The target is the endonuclease domain of Para-Rep C3, a CRESS-DNA virus Rep protein from Milk vetch dwarf C3 alphasatellite. Its site spans strands and loops that mix hydrophobic and charged side chains. The binder is an antibody Fv.

Target sequence: TVQSTCWVFTLNFKGEIPILPFNERVQYACWQHERVGHDHLQGFIQMKAQQSLGQMKAIIPGAHFEKMRALNSDQAKAYAMKEDTRIEGPWEYGKY

Starting design: VH: EVTLKESGPALVKPTQTLTLTCTFSGFPPTKSNMNAGWIRQPPGKALEWLANIYARDRKYYNPSLKNRLTISKDTSKNQVVLTMTNMDPVDTATYYCARLQPFLFTVWGQGTMVTVSS VL: DIQMTQSPSSLSASVGDRVTITCLASEDLSKRLAWYQQKPGKAPKLLIYAASSLQSGVPSRFSGSGSGTDYTLTISSLQPEDFATYYCQQLSYRLSTFGGGTKVEIK

A model of the two together, with the target as the first chain:
């Protein structure tokens, strides 16, 4: 089973921006509203301990996740915060 | 860390227009992440939401007050500005600004007391 | 417009007590609701969002529950620093309506 502390996620939505229900196992998250043909949230999430994909999907149901190595966390964070497709944000939770 | 501070007059006469400024510190602002709302609280009373401003200049107002309120951003000054016309003694309150992320008031200013009296 | 009714408007409690505060909305909020704490002379502070998610740094004695129109804030064991007024808030682009507040006082 794939496990990681660092993930990039994409969550498609229609209507109002979804409110992401982070739990105590989340160390840090940043995300923003992007639009490339459709609305989605693009984000980076860092967990306090290794999590499986199923555990990540329990935190943000409906999101697509890609595992990131901890070494690449700065790059993943920068990607989630890029300006070229940003509609609104970025927003943050916790401490990096 | 982001901080917000309200500024404006402490005393306003009835019928005058109140202008309040919310200044953001502690991050580089953009039009997309300098979102704020204004909330007031008369002495001893409940919080009353006034207005929100979001990215792309999207604005929403308390319906009971919307004909008296205008909210705007000035990203060059790191400021969100609220004006409220035709002030009355019942508008005496502490006025707060608070940062929106995205619908949550995650950081609040200390508030500024505005008294409306002759 | 959505009306937010909190009850009780005030309550008296002792340190160590379990405290329950309710917020009733005039329409289904679909868990888009937050709770704030305000101490005298201070600005409010966000405690809970999405009905039940704790904001970072908030003690675990605070919890939120509910769905539809009925929501509850619970403090499992009241501490001296918890004597404050609590407000619920609708989470929407169009309306950020607050409830009338619940003042929690020392018995």
């Amino acid at each position: 089973t794939v496990q990681s502390t660092c993930w990039v996620f994409t969550l498609n939505f229609k209507g109002e921006i979804p409110i992401l229900p982070f739990n105590e196992r989340v160390q840090y998250a940043c995300w923003q509203h992007e639009r490339v043909g459709h609305d989605h949230l693009q984000g980076f999430i860092q967990m306090k301990a290794q999590q499986s994909l199923g555990q990540m999907k329990a935190i943000i149901p409906g999101a697509h996740f890609e595992k990131m190595r901890a070494l690449n966390s700065d790059q993943a964070k920068a990607y989630a915060m890029k300006e070229d497709t940003r509609i609104e944000g970025p927003w943050e939770y916790g401490k990096y | 860390e982001v901080t917000l501070k309200e500024s404006g007059p402490a005393l306003v006469k009835p019928t005058q227009t109140l202008t309040l400024t919310c200044t953001f510190s502690g991050f580089p602002p953009t039009k997309s992440n300098m979102n704020a709302g204004w909330i007031r609280q008369p002495p001893g009373k409940a919080l009353e939401w006034l207005a929100n401003i979001y990215a792309r200049d999207r604005k929403y107002y308390n319906p009971s007050l919307k004909n008296r309120l205008t909210i705007s951003k000035d990203t060059s000054k790191n400021q969100v500005v609220l004006t409220m016309t035709n002030m009355d003694p019942v508008d005496t309150a502490t006025y707060y600004c608070a940062r929106l992320q995205p619908f949550l008031f995650t950081v609040w200013g200390q508030g500024t007391m505005v008294t409306v009296s002759s | 417009d959505i009306q937010m009714t909190q009850s009780p408007s005030s309550l008296s409690a002792s340190v160590g007590d379990r405290v329950t505060i309710t917020c009733l909305a005039s329409e289904d909020l679909s868990k888009r609701l937050a709770w704030y704490q305000q101490k005298p002379g201070k600005a409010p502070k966000l405690l809970i969002y999405a009905a039940s998610s704790l904001q970072s740094g908030v003690p675990s004695r605070f919890s939120g529950s509910g769905s539809g129109t009925d929501y509850t804030l619970t403090i499992s064991s009241l501490q001296p620093e918890d004597f404050a007024t609590y407000y619920c808030q609708q989470l929407s682009y169009r309306l950020s309506t607050f409830g009338g507040g619940t003042k929690v006082e020392i018995k």

Binder residues are marked HC (heavy chain) or LC (light chain), unmarked residues are the target's, and numbering is sequential along each chain. All structures and binding outcomes here are computed, not measured. Each candidate is built on the template, the best design so far.

The first candidate substitutes A to I at LC position 50 in CDR-L2, where alanine grazes I19. Its predicted grip is about as tight as before, so the template stays. Isoleucine packs against I19 and P21, but losses elsewhere, including HC F103 against I17, may offset that.

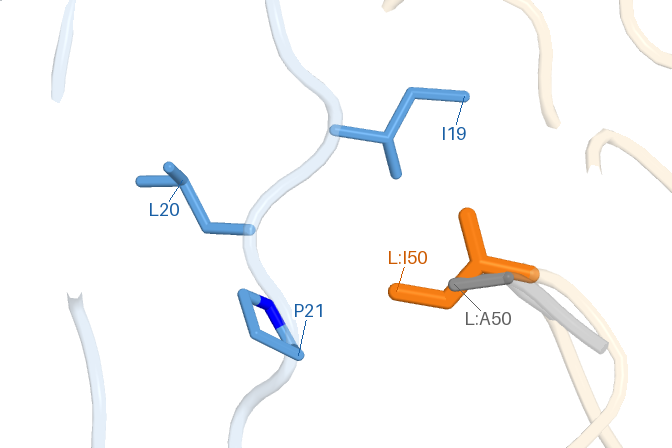
A to I at LC position 50, with the old side chain gray, the new one orange and target I19, L20 and P21 blue. Throughout, dashed lines are the polar contacts of just the one model drawn; the description keeps to bonds found in a majority of the models.

Next come S to A at LC position 53, which rests on P21, and R to K at LC position 94, which has no steady target contact. The pair appears favorable to predicted binding and becomes the template. Alanine still meets P21, now joined by LC Y49, while lysine finds no steady partner. Neither substitution can be credited alone.

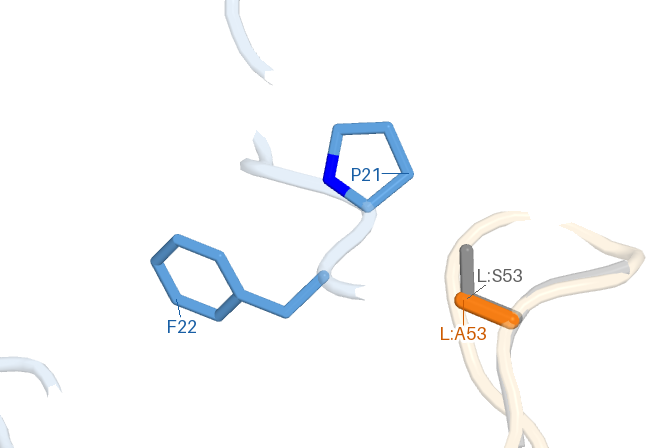
S to A at LC position 53, with target P21 and F22.

Q to M at HC position 101 in CDR-H3 accompanies Q to L at LC position 55. The HC glutamine packs against W91 and hydrogen-bonds to the E92 backbone, while the LC glutamine brushes Y93. The modelled hold is looser, and the pair is dropped. Leucine also brushes Y93. Methionine contacts W91 and E92 but cannot supply the hydrogen bond, a plausible cost.

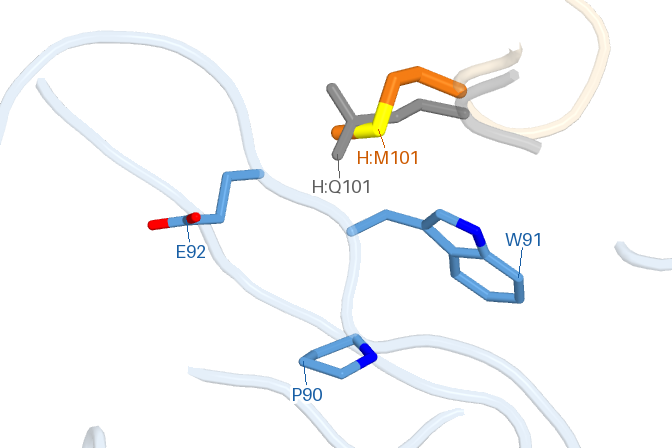
Q to M at HC position 101, with target P90, W91 and E92.

Another candidate combines N to D at HC position 35, which hydrogen-bonds to E88, with R to N at HC position 56, which skims R86 and I87. Its predicted grip is looser than the template's. Aspartate bonds to W91 instead, and the new asparagine to the I87 backbone. Putting an acid near negatively charged E88 may be the problem.

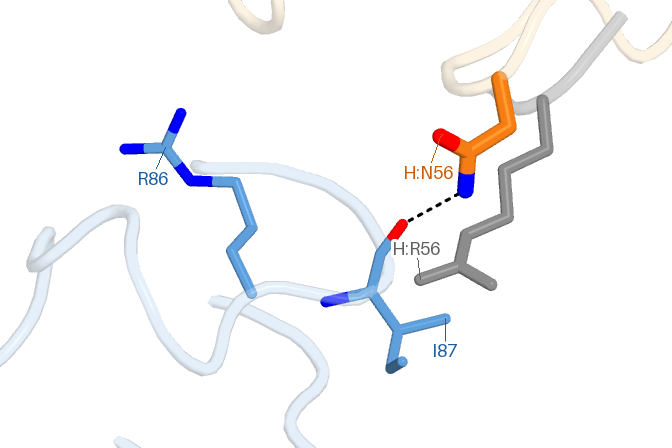
R to N at HC position 56, with target R86 and I87.

A to L at LC position 53, against P21, is paired with S to K at LC position 92, in slight contact with E16. In the template, these are predicted to be strongly unfavorable to binding. Local contacts look similar, but HC R58 loses its E88 salt bridge and HC F103 leaves I17 and I19. The added bulk may shift the whole binder.

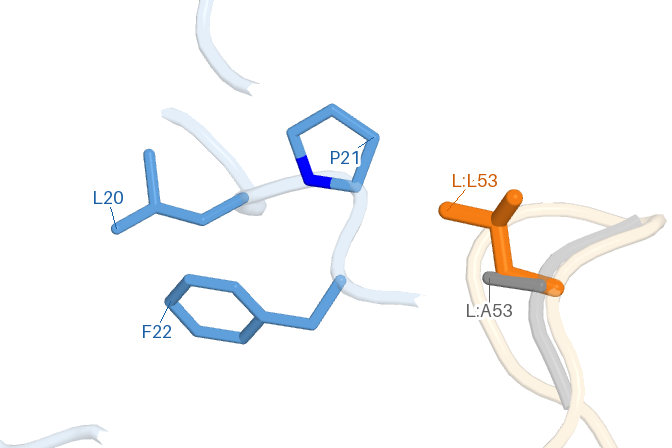
A to L at LC position 53, with target L20, P21 and F22.

Q to L at LC position 55, where glutamine brushes Y93, is now tried alone. The computed hold is neither tighter nor looser, and the template stays. Leucine makes no lasting contact here. Its neutrality points to methionine at HC position 101 as the likelier liability in the earlier pair.

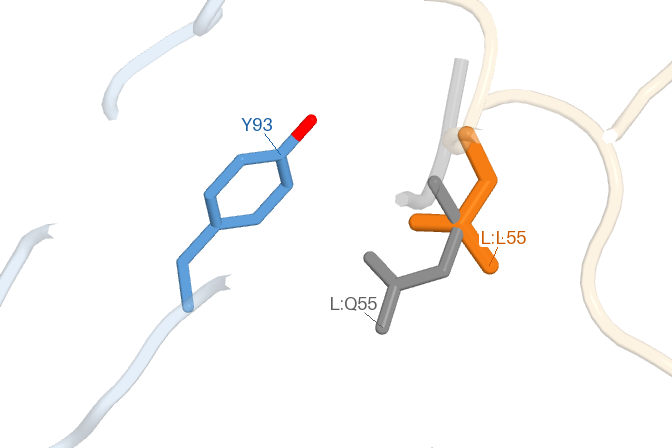
Q to L at LC position 55, with target Y93.

The next candidate substitutes Y to N at both HC position 54 and LC position 93. The HC tyrosine lies against E88. The LC tyrosine packs against E16 and I17, hydrogen-bonds to E88 and bonds to E16 through its backbone. The predicted grip is looser than before. HC N54 still meets E88, but LC N93 keeps only E16, and HC N35 loses its E88 bond. The shorter side chains probably leave this region underfilled.

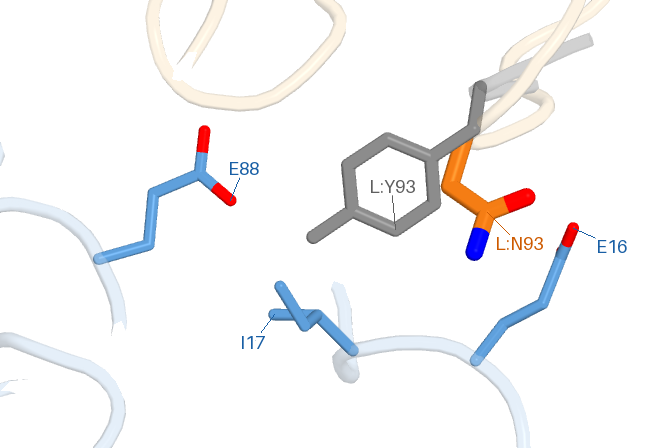
Y to N at LC position 93, with target E16, I17 and E88.

In CDR-H3, P to I at HC position 102 comes with F to I at HC position 103. Proline sits on W91, and phenylalanine on I17 and I19. The combination seems unfavorable to modelled binding. HC I102 adds I17 and W31, but HC I103 retains only I19, and HC Q101 loses W91 and E92. Removing the rigid proline and the aromatic ring may reshape the loop.

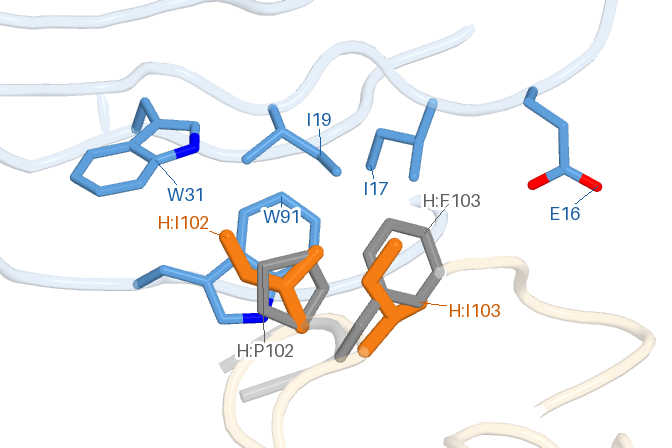
P to I at HC position 102 and F to I at HC position 103, with target I17, I19, W31 and W91.

Y to R at HC position 54, against E88, is combined with A to S at LC position 53, against P21. The predicted hold is tighter, and this becomes the template. Arginine forms a salt bridge with E88, while the restored serine keeps the P21 contact. Charge pairing is the likeliest reason, though it is not tested alone.

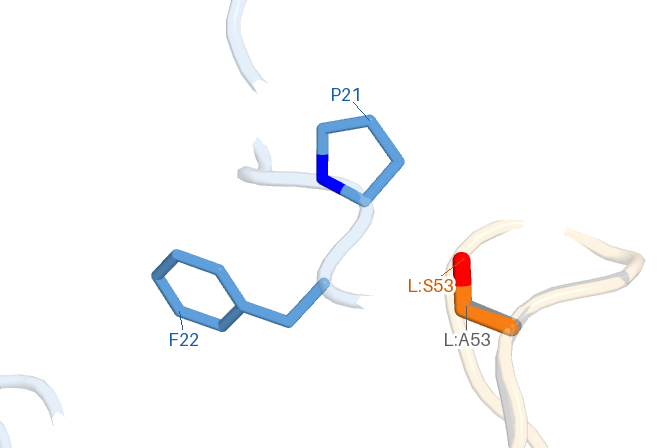
A to S at LC position 53, with target P21 and F22.

A to R at HC position 55 joins Q to W at HC position 101. Alanine packs against E88, and glutamine engages W91 and the E92 backbone. This candidate's predicted grip is far looser than the template's. No reliable bound arrangement emerges, so contacts cannot explain the result, although crowding by the larger side chains is possible.

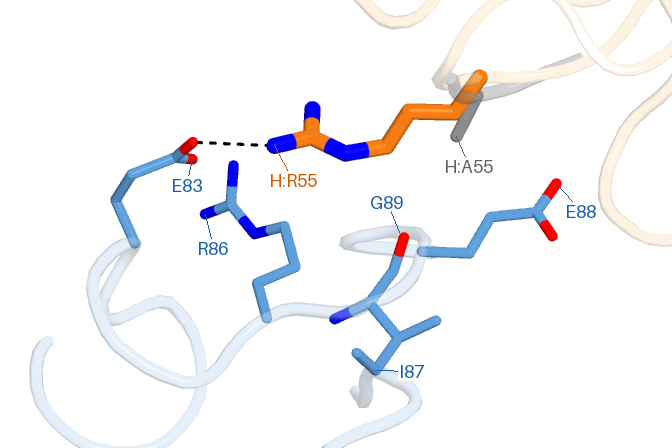
A to R at HC position 55, with target R86, I87, E88 and G89.

S to W at HC position 32 in CDR-H1 replaces a serine that scarcely reaches R86. It appears inconsequential for predicted binding and is not kept. Tryptophan spreads over R86, G89 and P90, which suggests that extra packing here is worth little.

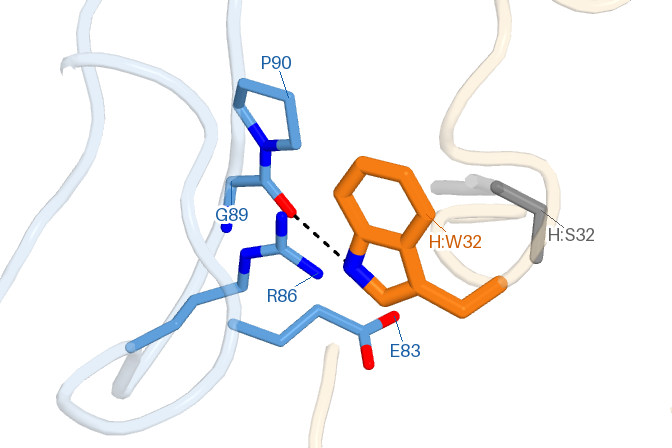
S to W at HC position 32, with target R86, G89 and P90.

Y to F at LC position 49 alters a framework tyrosine that packs against I19 and Y93 and hydrogen-bonds to the L20 and F22 backbones. The computed hold is tighter, and the substitution enters the template. Phenylalanine settles against F22 and Y93, LC A50 reaches P21, and LC S53 bonds to the F22 backbone. Losing the hydroxyl may permit better aromatic packing while serine takes over part of its polar role.

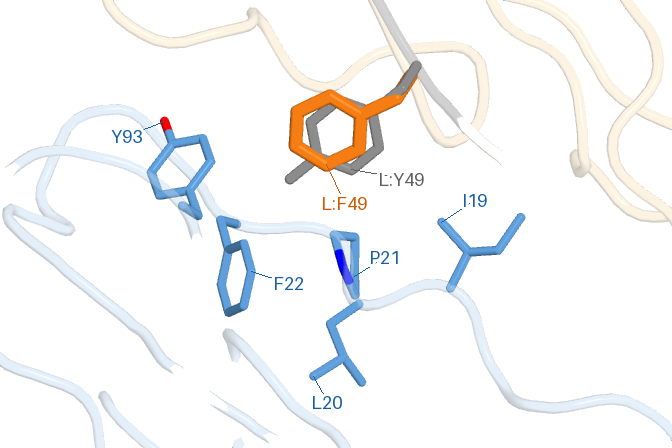
Y to F at LC position 49, with target I19, L20, F22 and Y93.

Q to K at HC position 101, which engages W91 and E92, is paired with Y to Q at LC position 93, which contacts E16 and I17. The predicted grip is slightly looser than before. Lysine preserves both the packing and the backbone bond, whereas LC Q93 keeps E16 but loses I17. That missing hydrophobic contact may explain the small decline.

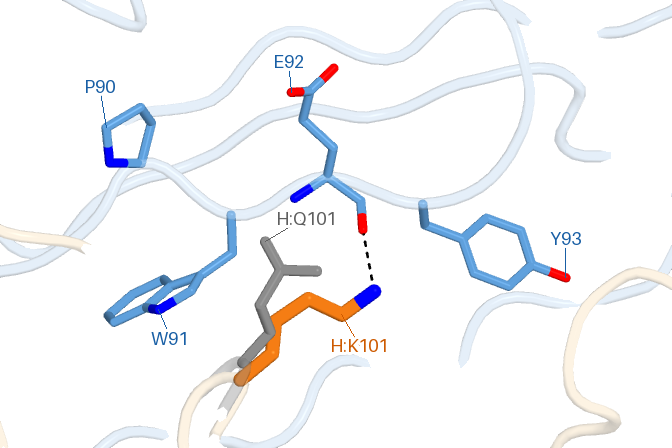
Q to K at HC position 101, with target W91, E92 and Y93.

R to F at HC position 56 accompanies S to T at LC position 53. Arginine rests on I87 near the like-charged R35, and serine touches P21 and bonds to the F22 backbone. Together they are predicted to be strongly unfavorable to binding. Phenylalanine keeps I87, while threonine presses on F22 without the hydrogen bond. LC F49 loses F22 and LC A50 loses P21, so threonine's extra methyl may disrupt this patch, though the HC substitution could contribute.

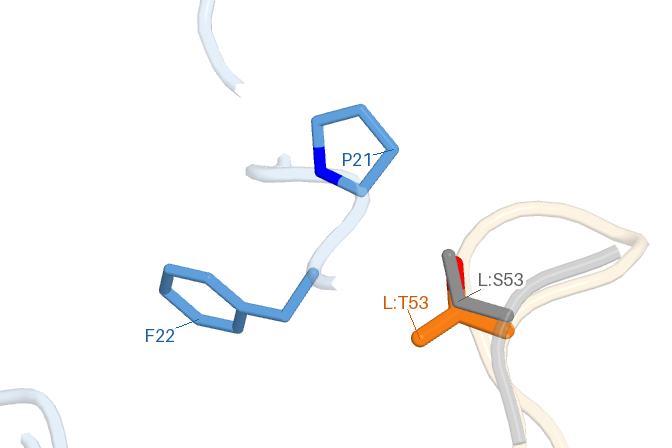
S to T at LC position 53, with target P21 and F22.

N to E at HC position 33, which grazes G89 and P90, comes with P to M at HC position 102, on W91. The modelled hold is slightly looser, and the template stays. Methionine adds I17, I19 and W31, and HC E33 bonds backbone to backbone with G89. However, HC S32 loses its bonds to R86 and G89, which may outweigh those gains.

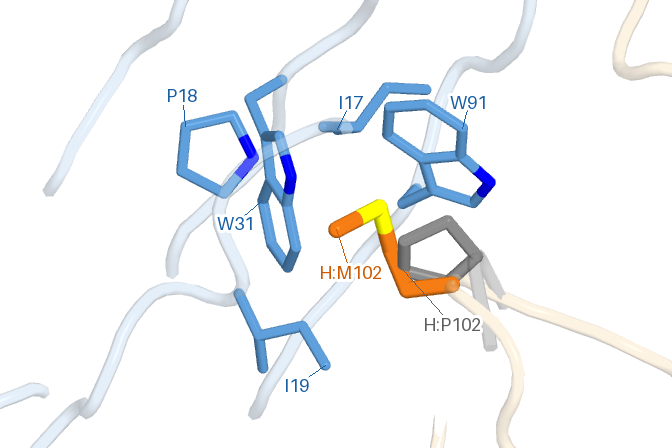
P to M at HC position 102, with target I17, I19, W31 and W91.

The best design overall carries Y to R at HC position 54, Y to F at LC position 49 and R to K at LC position 94. It is predicted to bind far better than the start, with a confidently modelled interface.

Final design: VH: EVTLKESGPALVKPTQTLTLTCTFSGFPPTKSNMNAGWIRQPPGKALEWLANIRARDRKYYNPSLKNRLTISKDTSKNQVVLTMTNMDPVDTATYYCARLQPFLFTVWGQGTMVTVSS VL: DIQMTQSPSSLSASVGDRVTITCLASEDLSKRLAWYQQKPGKAPKLLIFAASSLQSGVPSRFSGSGSGTDYTLTISSLQPEDFATYYCQQLSYKLSTFGGGTKVEIK

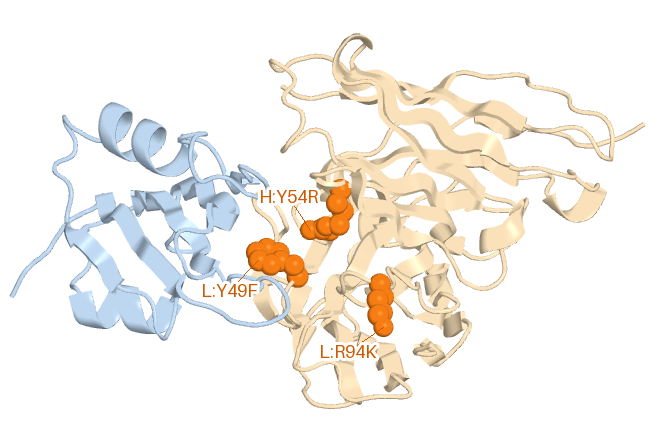
The final complex, with the target pale blue, the binder pale orange and side chains that differ from the start as orange spheres.

The predictions favor positive and polar partners for the target's acids: HC R54, HC R58 and HC N35 around E88, and LC R32 at E16. They favor hydrophobic cover for I17 and I19 from HC F103, LC L91 and LC Y93, with LC F49 against F22 and Y93. At W91 they favor HC P102 beside a residue at HC position 101, such as glutamine, that can hydrogen-bond to the E92 backbone. LC position 53 does best small, as serine or alanine.

The cautions come mostly from paired substitutions. The predictions disfavor an acid near E88, larger side chains at LC position 53, combined bulk at HC positions 55 and 101, and extra packing that comes at the expense of existing hydrogen bonds.